# Two helices on a SLATT domain: reading a minibinder's interface side chain by side chain

The target is the SLATT domain-containing protein from Actinomycetes.

Target sequence: MSTHDMIDRLQEVRTLTRRWGTVRTLGPAHGTQLFFLEVHPPGTTSRDRRLIAIDRIAPAYGSSAGLLIAALIDGLPSWALLTSVLATAAAFGLVTRRLTRRLRDQTRSLTVEVNFRAAPSTTIDGNPDLLVSCHRALIALDNARTSEFLTPAEYERRWAEVYFRIPAISLRR

Starting binder sequence: SKEEEKALVEALHNKHIEAMAKVFAFMLKKKEERLEKAKGKGKEEKKVKDEIAFIKSLKAAFFEWLENANKEFLATIDADN

Computed backbone of the complex, before any changes:
Amino acid sequence: MSTHDMIDRLQEVRTLTRRWGTVRTLGPAHGTQLFFLEVHPPGTTSRDRRLIAIDRIAPAYGSSAGLLIAALIDGLPSWALLTSVLATAAAFGLVTRRLTRRLRDQTRSLTVEVNFRAAPSTTIDGNPDLLVSCHRALIALDNARTSEFLTPAEYERRWAEVYFRIPAISLRR
Amino acid sequence: SKEEEKALVEALHNKHIEAMAKVFAFMLKKKEERLEKAKGKGKEEKKVKDEIAFIKSLKAAFFEWLENANKEFLATIDADN
């Protein structure tokens, strides 16, 4: 399959949130487009999903705190403002990541980067075949669930099949 | 109470947006006052203009980010079905 054909298949991947996880697309910006597929372990509850979503919004609240702090300081240069914002966003992100650590450690993910400005031609980093194939399987699973063709056990079994195809995050020693 | 939960999340989001809009307005007001004092001073005037442009860019990126994060959170409520 050509790079062009794979990029066309990747463009069918759209940002969405489901019981099994999330898909996010970023860009294209500065000639780069990113695709993220995150799949939670089977049996992940709605409360678990909300906790993971809080981890994603927490850096924005951290940025708000950083902006408020910086607004109180006269004459702050642009680099100091940016540093304050990034530092407080990171602090909030790290705190919430610690609180959701078990959920995040069990969540499996794939990342694909398309670089349209690469010489001599567009490049794709990551495993685009696996990302597209997992995404299609999970969408088909949701469609089957909606039509009520699946028992809860069969739904979780098929969810598990996709989950285990994605490499686990490397363990740190 | 899925609809009640979504209403609560939207209310919190709107309050956050309002608060941060005031923070950015305060920052820009202070910089615009500095710009008036730097008028005609060449290097200082350009520096303040660049800082204002940076803050405006940061404001746009911040509110876009906040909107996207809120949409993701609301989507987790919808995904329960």

Everything below, the structures as well as the verdicts on binding, is computed by a structure prediction model; no assay has measured any of it.

## The long apolar face of the target

Does the Glu5Leu, Met20Phe, Phe62Ala, Glu72Asp variant represent an improvement in binding to the target?

Prediction: No, a large regression from the incumbent, here the starting design. In the incumbent, Glu5 on helix 1 forms a salt bridge with the target's Arg50, and Met20 lies against target residues Ser64 and Leu67. On helix 2, Phe62 covers Ser63, Ser64 and Leu67, while Glu72 only grazes Arg56. The model finds no reliable placement for the variant, so its new contacts cannot be read. Alanine's small size at 62 may leave a gap, but the four substitutions cannot be separated. The starting design remains the incumbent.

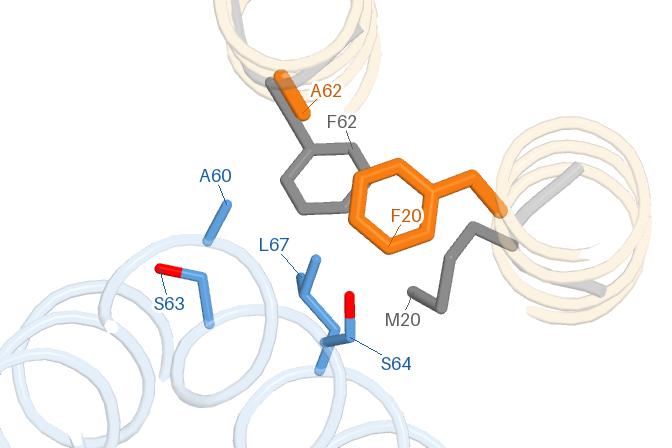
Met20Phe and Phe62Ala near target residues Ala60, Ser63, Ser64 and Leu67, with the old side chains gray, the new ones orange and the target blue; the variant is laid onto the earlier design's pose. Here and below, any dashes link polar atoms that lie close in one sampled model; the description keeps to bonds found in a majority of the models.

With Phe26Trp, Met27Leu, Arg34Tyr and Phe73Leu, is binding to the target tightened or loosened?

Prediction: Loosened, by the look of it. On helix 1, Trp26 keeps Phe26's contact with the target's Ala71 and adds Leu72, and Leu27 still meets Ala71 as Met27 did. Tyr34 loses Arg34's faint contact with Gly75. On helix 2, Phe73 had covered Arg50, Ala53 and Ile54; Leu73 only grazes Ala53. Nearby, the binder's Phe54 loses Leu81, while Thr76 gains Arg49. A plausible reason is that leucine is too small to replace phenylalanine's coverage at 73. The incumbent stays.

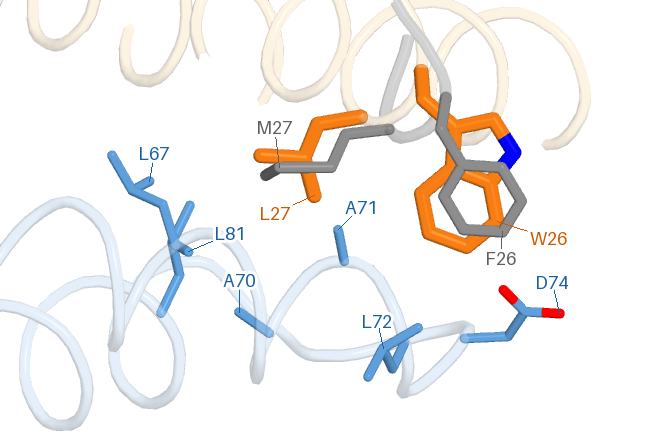
Phe26Trp and Met27Leu beside target residues Leu67, Ala70, Ala71, Leu72, Asp74 and Leu81.

In the computational model, does the pair Met27Arg and Glu72Ala tighten or loosen the complex with the target?

Prediction: It loosens the complex, and by a wide margin. Met27 rests against the target's Ala71; Arg27 instead hydrogen-bonds through its side chain to the backbone of Ala70 and Ile73. Ala72 gives up Glu72's light contact with Arg56. Elsewhere, the binder's Lys30 loses its salt bridge with Asp74, Phe26 leaves Ala71 and Phe54 leaves Leu81, although Met20 gains Leu68 and Phe73 gains Ile57. Placing a charge in a largely apolar patch probably costs more than the new hydrogen bonds return. The starting design is retained.

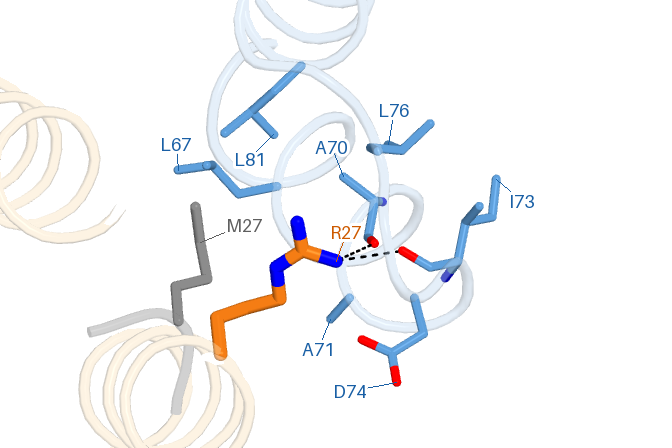
Met27Arg among target residues Leu67, Ala70, Ala71, Ile73, Asp74, Leu76 and Leu81.

## Asp74 and the neighboring helix ends

Does the Lys30Arg, Phe73Met variant represent an improvement in binding to the target?

Prediction: Yes, an improvement. On helix 1, Lys30 has a salt bridge with the target's Asp74. Arg30 keeps it, lies against Asp74 as well, and adds side-chain hydrogen bonds to the backbone of Ala71 and Ile73. On helix 2, Met73 holds Phe73's contacts with Ala53 and Ile54 but releases Arg50. The binder's Leu66 gains Ala60, Glu72 gains Arg56 and Thr76 gains Arg49, while His16 gives up its packing against Ser64. Arginine can form more hydrogen bonds than lysine, which may help here, though the pair is not tested apart. This variant becomes the incumbent.

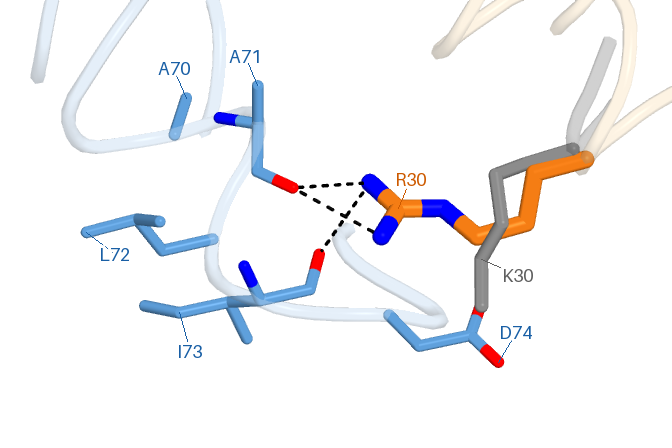
Lys30Arg near target residues Ala70, Ala71, Leu72, Ile73 and Asp74.

With Met20Ala and Ala75Arg, is binding to the target tightened or loosened?

Prediction: Loosened, by the look of it, and heavily. Met20, on helix 1, lies against the target's Ser64 and Leu67; Ala20 has no lasting contact. At 75, near the end of helix 2, arginine grazes Thr17 just as alanine did. The binder's His16 regains Ser64, but Arg30 loses its hydrogen bond to Ile73 and Leu66 loses Ala60. The short alanine side chain probably leaves Leu67 less covered, although Ala75Arg may contribute to the loss. The incumbent is unchanged.

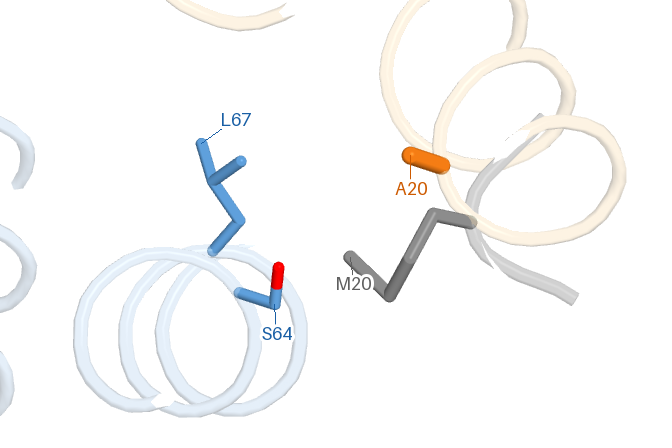
Met20Ala facing target residues Ser64 and Leu67.

In the computational model, does the combination Ala21Lys, Arg30Gln, Lys37Ala and Met73Phe tighten or loosen the complex with the target?

Prediction: It loosens the complex. Arg30's salt bridge and hydrogen bonds are gone, and Gln30 only grazes the target's Ala71 and Asp74. Phe73 keeps Met73's contacts with Ala53 and Ile54. Positions 21 and 37, both on helix 1, touch nothing on the target before or after. Farther along, the binder's Glu72 switches its salt bridge from Arg56 to Arg24, Leu66 loses Ala60 and Thr76 loses Arg50. Neutral glutamine cannot pair with Asp74 by charge, a likely part of the loss. The variant is set aside.

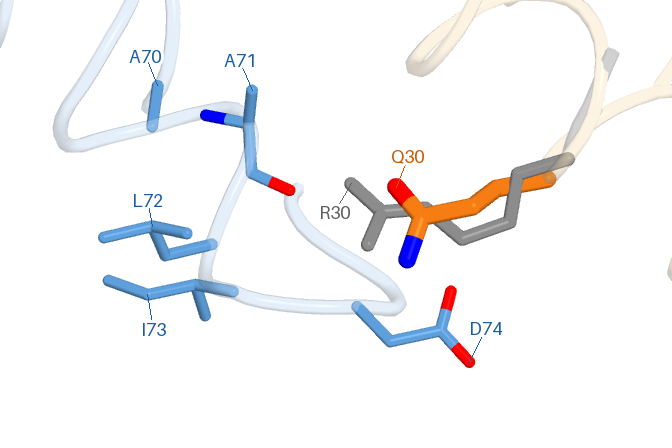
Arg30Gln near target residues Ala70, Ala71, Leu72, Ile73 and Asp74.

## The serines, the loop and the arginine patch

Does the Glu51Gln, Ile55Arg, Phe62His, Asn81Asp variant represent an improvement in binding to the target?

Prediction: Yes, an improvement. On helix 2, Ile55 merely grazes the target's Leu81. Arg55 lies against it and hydrogen-bonds to Ser78 and to the backbone of Leu76. His62 keeps all of Phe62's packing on Ser63, Ser64 and Leu67, and adds hydrogen bonds to both serines. Gln51 and Asp81 keep the light contacts of the residues they replace. The binder's Leu58 gains Leu67 and His16 gains Ser64, while Arg30 loses its bond to Ile73 and Lys31 its bond to Leu76. Polar side chains probably suit the serines here, but no single substitution can claim the gain. This variant becomes the incumbent.

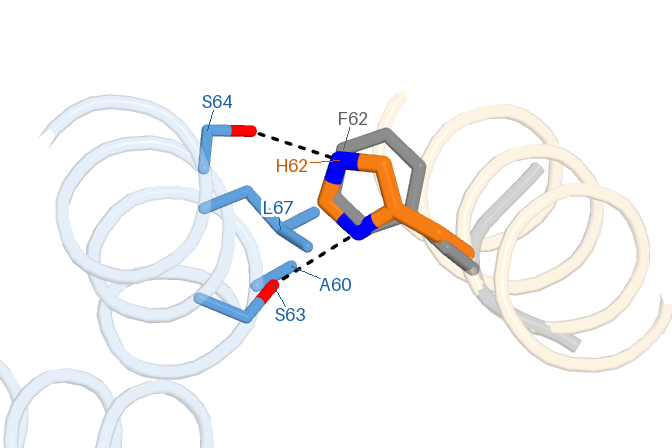
Phe62His over target residues Ala60, Ser63, Ser64 and Leu67.

With Glu5Gly and Thr76Ile, is binding to the target tightened or loosened?

Prediction: Loosened, by the look of it. Glu5 had both packing and a salt bridge with the target's Arg50, and Gly5 has neither. On helix 2, Ile76 keeps Thr76's contacts with Arg49 and Ala53 but loses Arg50. The binder's Met73 trades Ile54 for Ile57, and Glu72 no longer rests against Arg56. Glycine has no side chain to answer Arg50's charge, which may explain much of the loss, though Thr76Ile could share in it. The incumbent holds.

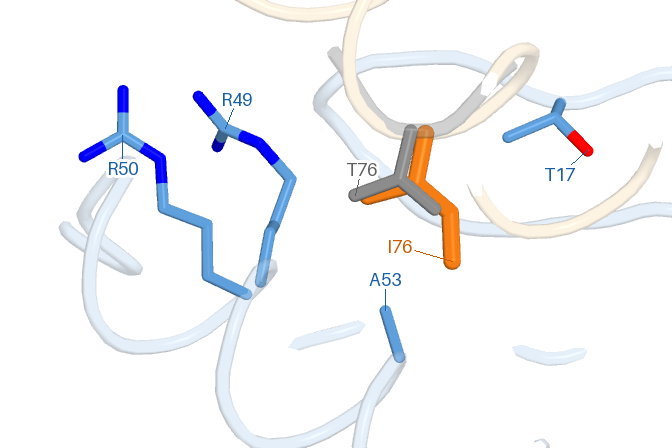
Thr76Ile near target residues Thr17, Arg49, Arg50 and Ala53.

In the computational model, does the set Phe54Met, Arg55Leu, His62Ser and Ile77Trp tighten or loosen the complex with the target?

Prediction: It loosens the complex, by a large margin. All four positions are on helix 2. In the incumbent, Phe54 covers the target's Ser78, Leu81 and Leu82, Arg55 bonds to Leu76 and Ser78, His62 engages Ser63, Ser64 and Leu67, and Ile77 grazes Arg50. The variant cannot be placed with confidence, so its replacement contacts are unknown. Serine is much smaller than histidine and probably covers less, but the contacts cannot show which change matters most. The incumbent is kept.

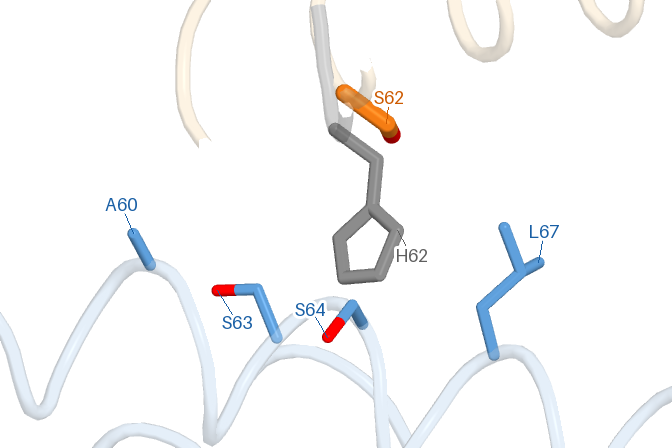
His62Ser near target residues Ala60, Ser63, Ser64 and Leu67.

Does the Glu5Asp, Met20Asn, Arg55Phe, Thr76Gln variant represent an improvement in binding to the target?

Prediction: No, a regression. Asp5 retains the salt bridge with the target's Arg50 but not Glu5's packing. Asn20 gains a hydrogen bond to Ser64 yet gives up Met20's packing on Ser64 and Leu67. Phe55 still covers Leu81 but loses Arg55's hydrogen bonds to Leu76 and Ser78, and Gln76 loses Arg50 while keeping Arg49 and Ala53. The binder's Val23, Phe54 and Leu58 each drop a leucine contact; Met27 gains Ala70. Polar asparagine is probably a poor match for Leu67, one of several possible costs. The incumbent remains.

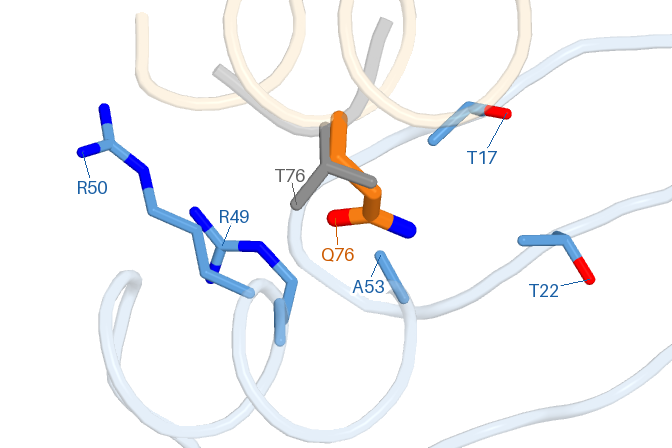
Thr76Gln near target residues Thr17, Thr22, Arg49, Arg50 and Ala53.

## Helix 1 beside Gly75 and Ala71

With Glu32His and Arg34Lys, is binding to the target tightened or loosened?

Prediction: Seemingly neither. Position 32 touches nothing on the target with either residue. Arg34 grazes Gly75, whereas Lys34 forms a salt bridge with Asp74. That extra bridge brings no predicted gain, perhaps because Arg30 already answers Asp74's charge. The incumbent carries on.

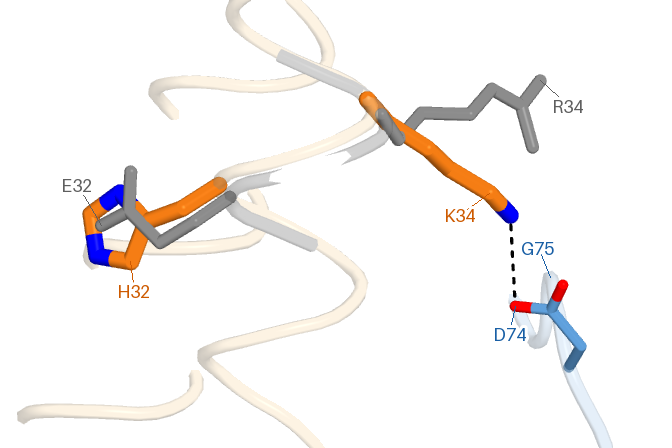
Glu32His and Arg34Lys near target residues Asp74 and Gly75.

In the computational model, does the pair Lys15Arg and Phe26Leu tighten or loosen the complex with the target?

Prediction: Neither; the modelled complex is about as good as before. Position 15 has no target contact in either form. Leu26 only grazes the target's Ala71, where Phe26 rests firmly. The binder's Val23 gains Leu67 as Leu58 loses it. Leucine is still apolar, which may be enough at this spot. The incumbent is not replaced.

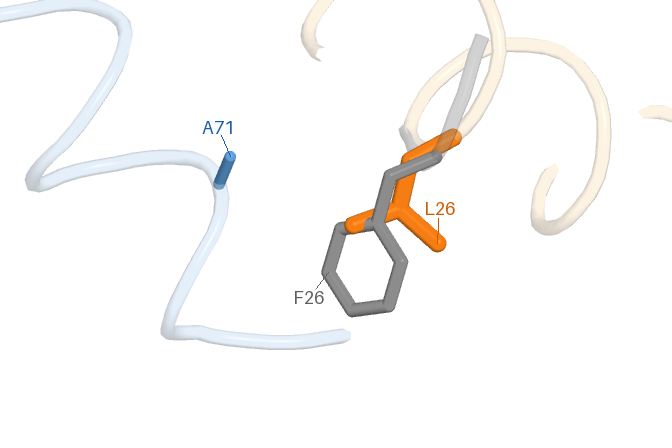
Phe26Leu beside the target's Ala71.

## Arginines at one end, Asp74 at the other

Does the Glu5Leu, Phe24Pro, Glu72Tyr, Ala79Asp variant represent an improvement in binding to the target?

Prediction: No, a large regression. Leu5 still rests against the target's Arg50 but has no salt bridge. Pro24 loses Phe24's contact with Leu67. Tyr72 replaces Glu72's salt bridge to Arg56 with a hydrogen bond and also reaches Ala53. Asp79 keeps Thr17 but loses Arg18. The binder's Thr76 drops Arg49 and Arg50, while Val23 gains Leu67 and Met73 gains Arg50 and Ile57. Proline tends to disrupt helices, so its place within helix 1 is a likely problem, though not an isolated one. The incumbent stands.

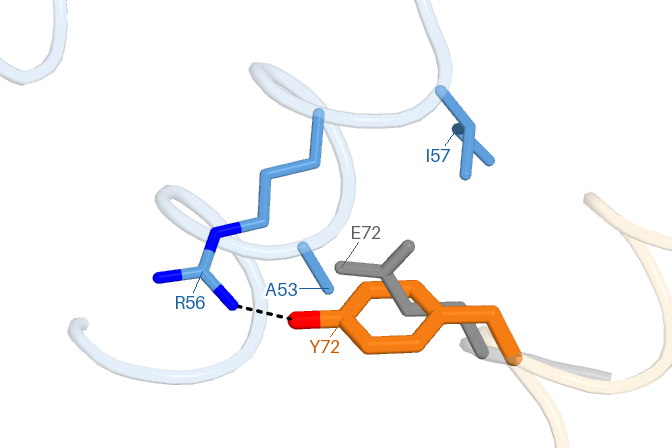
Glu72Tyr near target residues Ala53, Arg56 and Ile57.

With Glu5Tyr, Arg30Lys, His62Met and Glu72Gln, is binding to the target tightened or loosened?

Prediction: Loosened, by the look of it. Tyr5 rests against the target's Arg50 without a salt bridge, and Gln72 only grazes Arg56 and Ile57. Lys30 is reduced to a light contact with Asp74. Met62 reaches Val85 and keeps Ser63 and Leu67, but loses Ser64 and both hydrogen bonds. Around them, the binder's Met20 shifts from Leu67 to Leu68, Val23 and Met27 gain Leu67, Leu58 loses it, and Phe26 leaves Ala71. Swapping two acids for neutral residues opposite arginines probably hurts, but the four changes remain entangled. The incumbent survives.

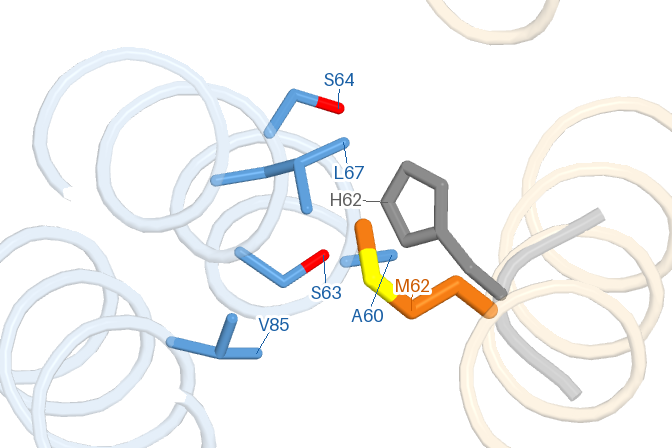
His62Met near target residues Ala60, Ser63, Ser64, Leu67 and Val85.

In the computational model, does the set Phe24Ala, Arg30Lys, Phe54Tyr and Leu66Phe tighten or loosen the complex with the target?

Prediction: It loosens the complex, again by a large margin. The incumbent has Phe24 on the target's Leu67, Arg30 bound to Ala71 and Asp74, Phe54 over Ser78, Leu81 and Leu82, and Leu66 against Ala60. No trustworthy pose emerges for the variant, so these contacts have no readable successors. Alanine's smaller side chain at 24 may uncover Leu67, but the contacts cannot apportion the loss. The incumbent is unchanged.

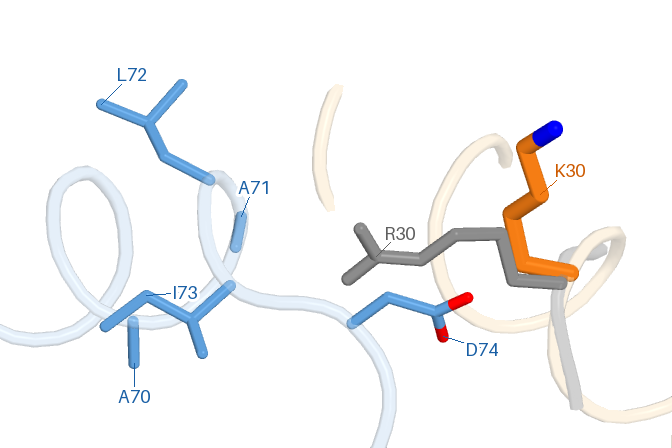
Arg30Lys near target residues Ala70, Ala71, Leu72, Ile73 and Asp74, with the variant laid onto the earlier design's pose.

Does the Arg30Tyr, Lys31Glu, Arg34Asn, Gln51Tyr variant represent an improvement in binding to the target?

Prediction: No; binding is neither better nor worse. Tyr30 lies against the target's Asp74 and Gly75 but lacks Arg30's salt bridge and hydrogen bond. Glu31 still grazes Gly75 but not Leu76, and Asn34 loses its faint contact with Gly75. On helix 2, Tyr51 rests against Pro77, which Gln51 only grazed. The binder's Arg55 loses its bond to Ser78, while Val23 gains Leu67 and Glu72 gains Ile57. Contacts from the two large aromatic rings may offset the lost polar ones. The incumbent keeps its place.

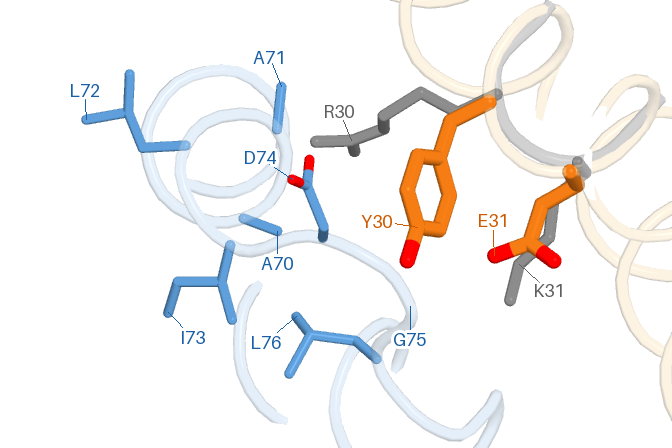
Arg30Tyr and Lys31Glu near target residues Ala70, Ala71, Leu72, Ile73, Asp74, Gly75 and Leu76.

The best design overall is therefore the variant that introduced Glu51Gln, Ile55Arg, Phe62His and Asn81Asp on top of Lys30Arg and Phe73Met. Its predicted binding is far better than the starting design's.

Final binder sequence: SKEEEKALVEALHNKHIEAMAKVFAFMLKRKEERLEKAKGKGKEEKKVKDQIAFRKSLKAAHFEWLENANKEMLATIDADD

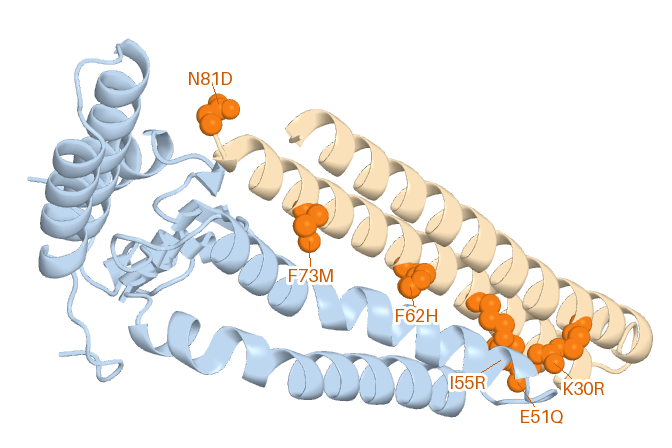
The whole final complex, with the target pale blue, the binder pale orange and the side chains that differ from the start shown as orange spheres.

## What this target wants from a binder

The predictions favor an apolar core flanked by matched charges. Because every variant combines substitutions, these are preferences, not proven single-residue effects.

In the core, the binder's Met20 and Phe24 serve the target's Leu67, and Phe54 serves Leu81 and Leu82. Every replacement tried at these positions belongs to a losing variant. Position 27 favors an apolar side chain, with arginine the change to avoid. Position 26 is more forgiving, since leucine appears in a variant that holds level. Methionine at 73 fits Ala53 and Ile54, although phenylalanine makes similar contacts.

At the edges, acids at 5 and 72 suit Arg50 and Arg56; neutral replacements appear only in losing variants, and shortening either acid to aspartate also coincides with losses. Arg30 suits Asp74, but tyrosine holds level in one combination, so the salt bridge may not be essential. Arg55 suits the Leu76 to Leu81 stretch, and His62 suits Ser63, Ser64 and Leu67 by combining packing with hydrogen bonds.

The predictions advise against small residues at 20, 24 and 62, proline within helix 1, and loss of the acids facing the arginines. Positions 15 and 32, which touch nothing, look like safer places for change.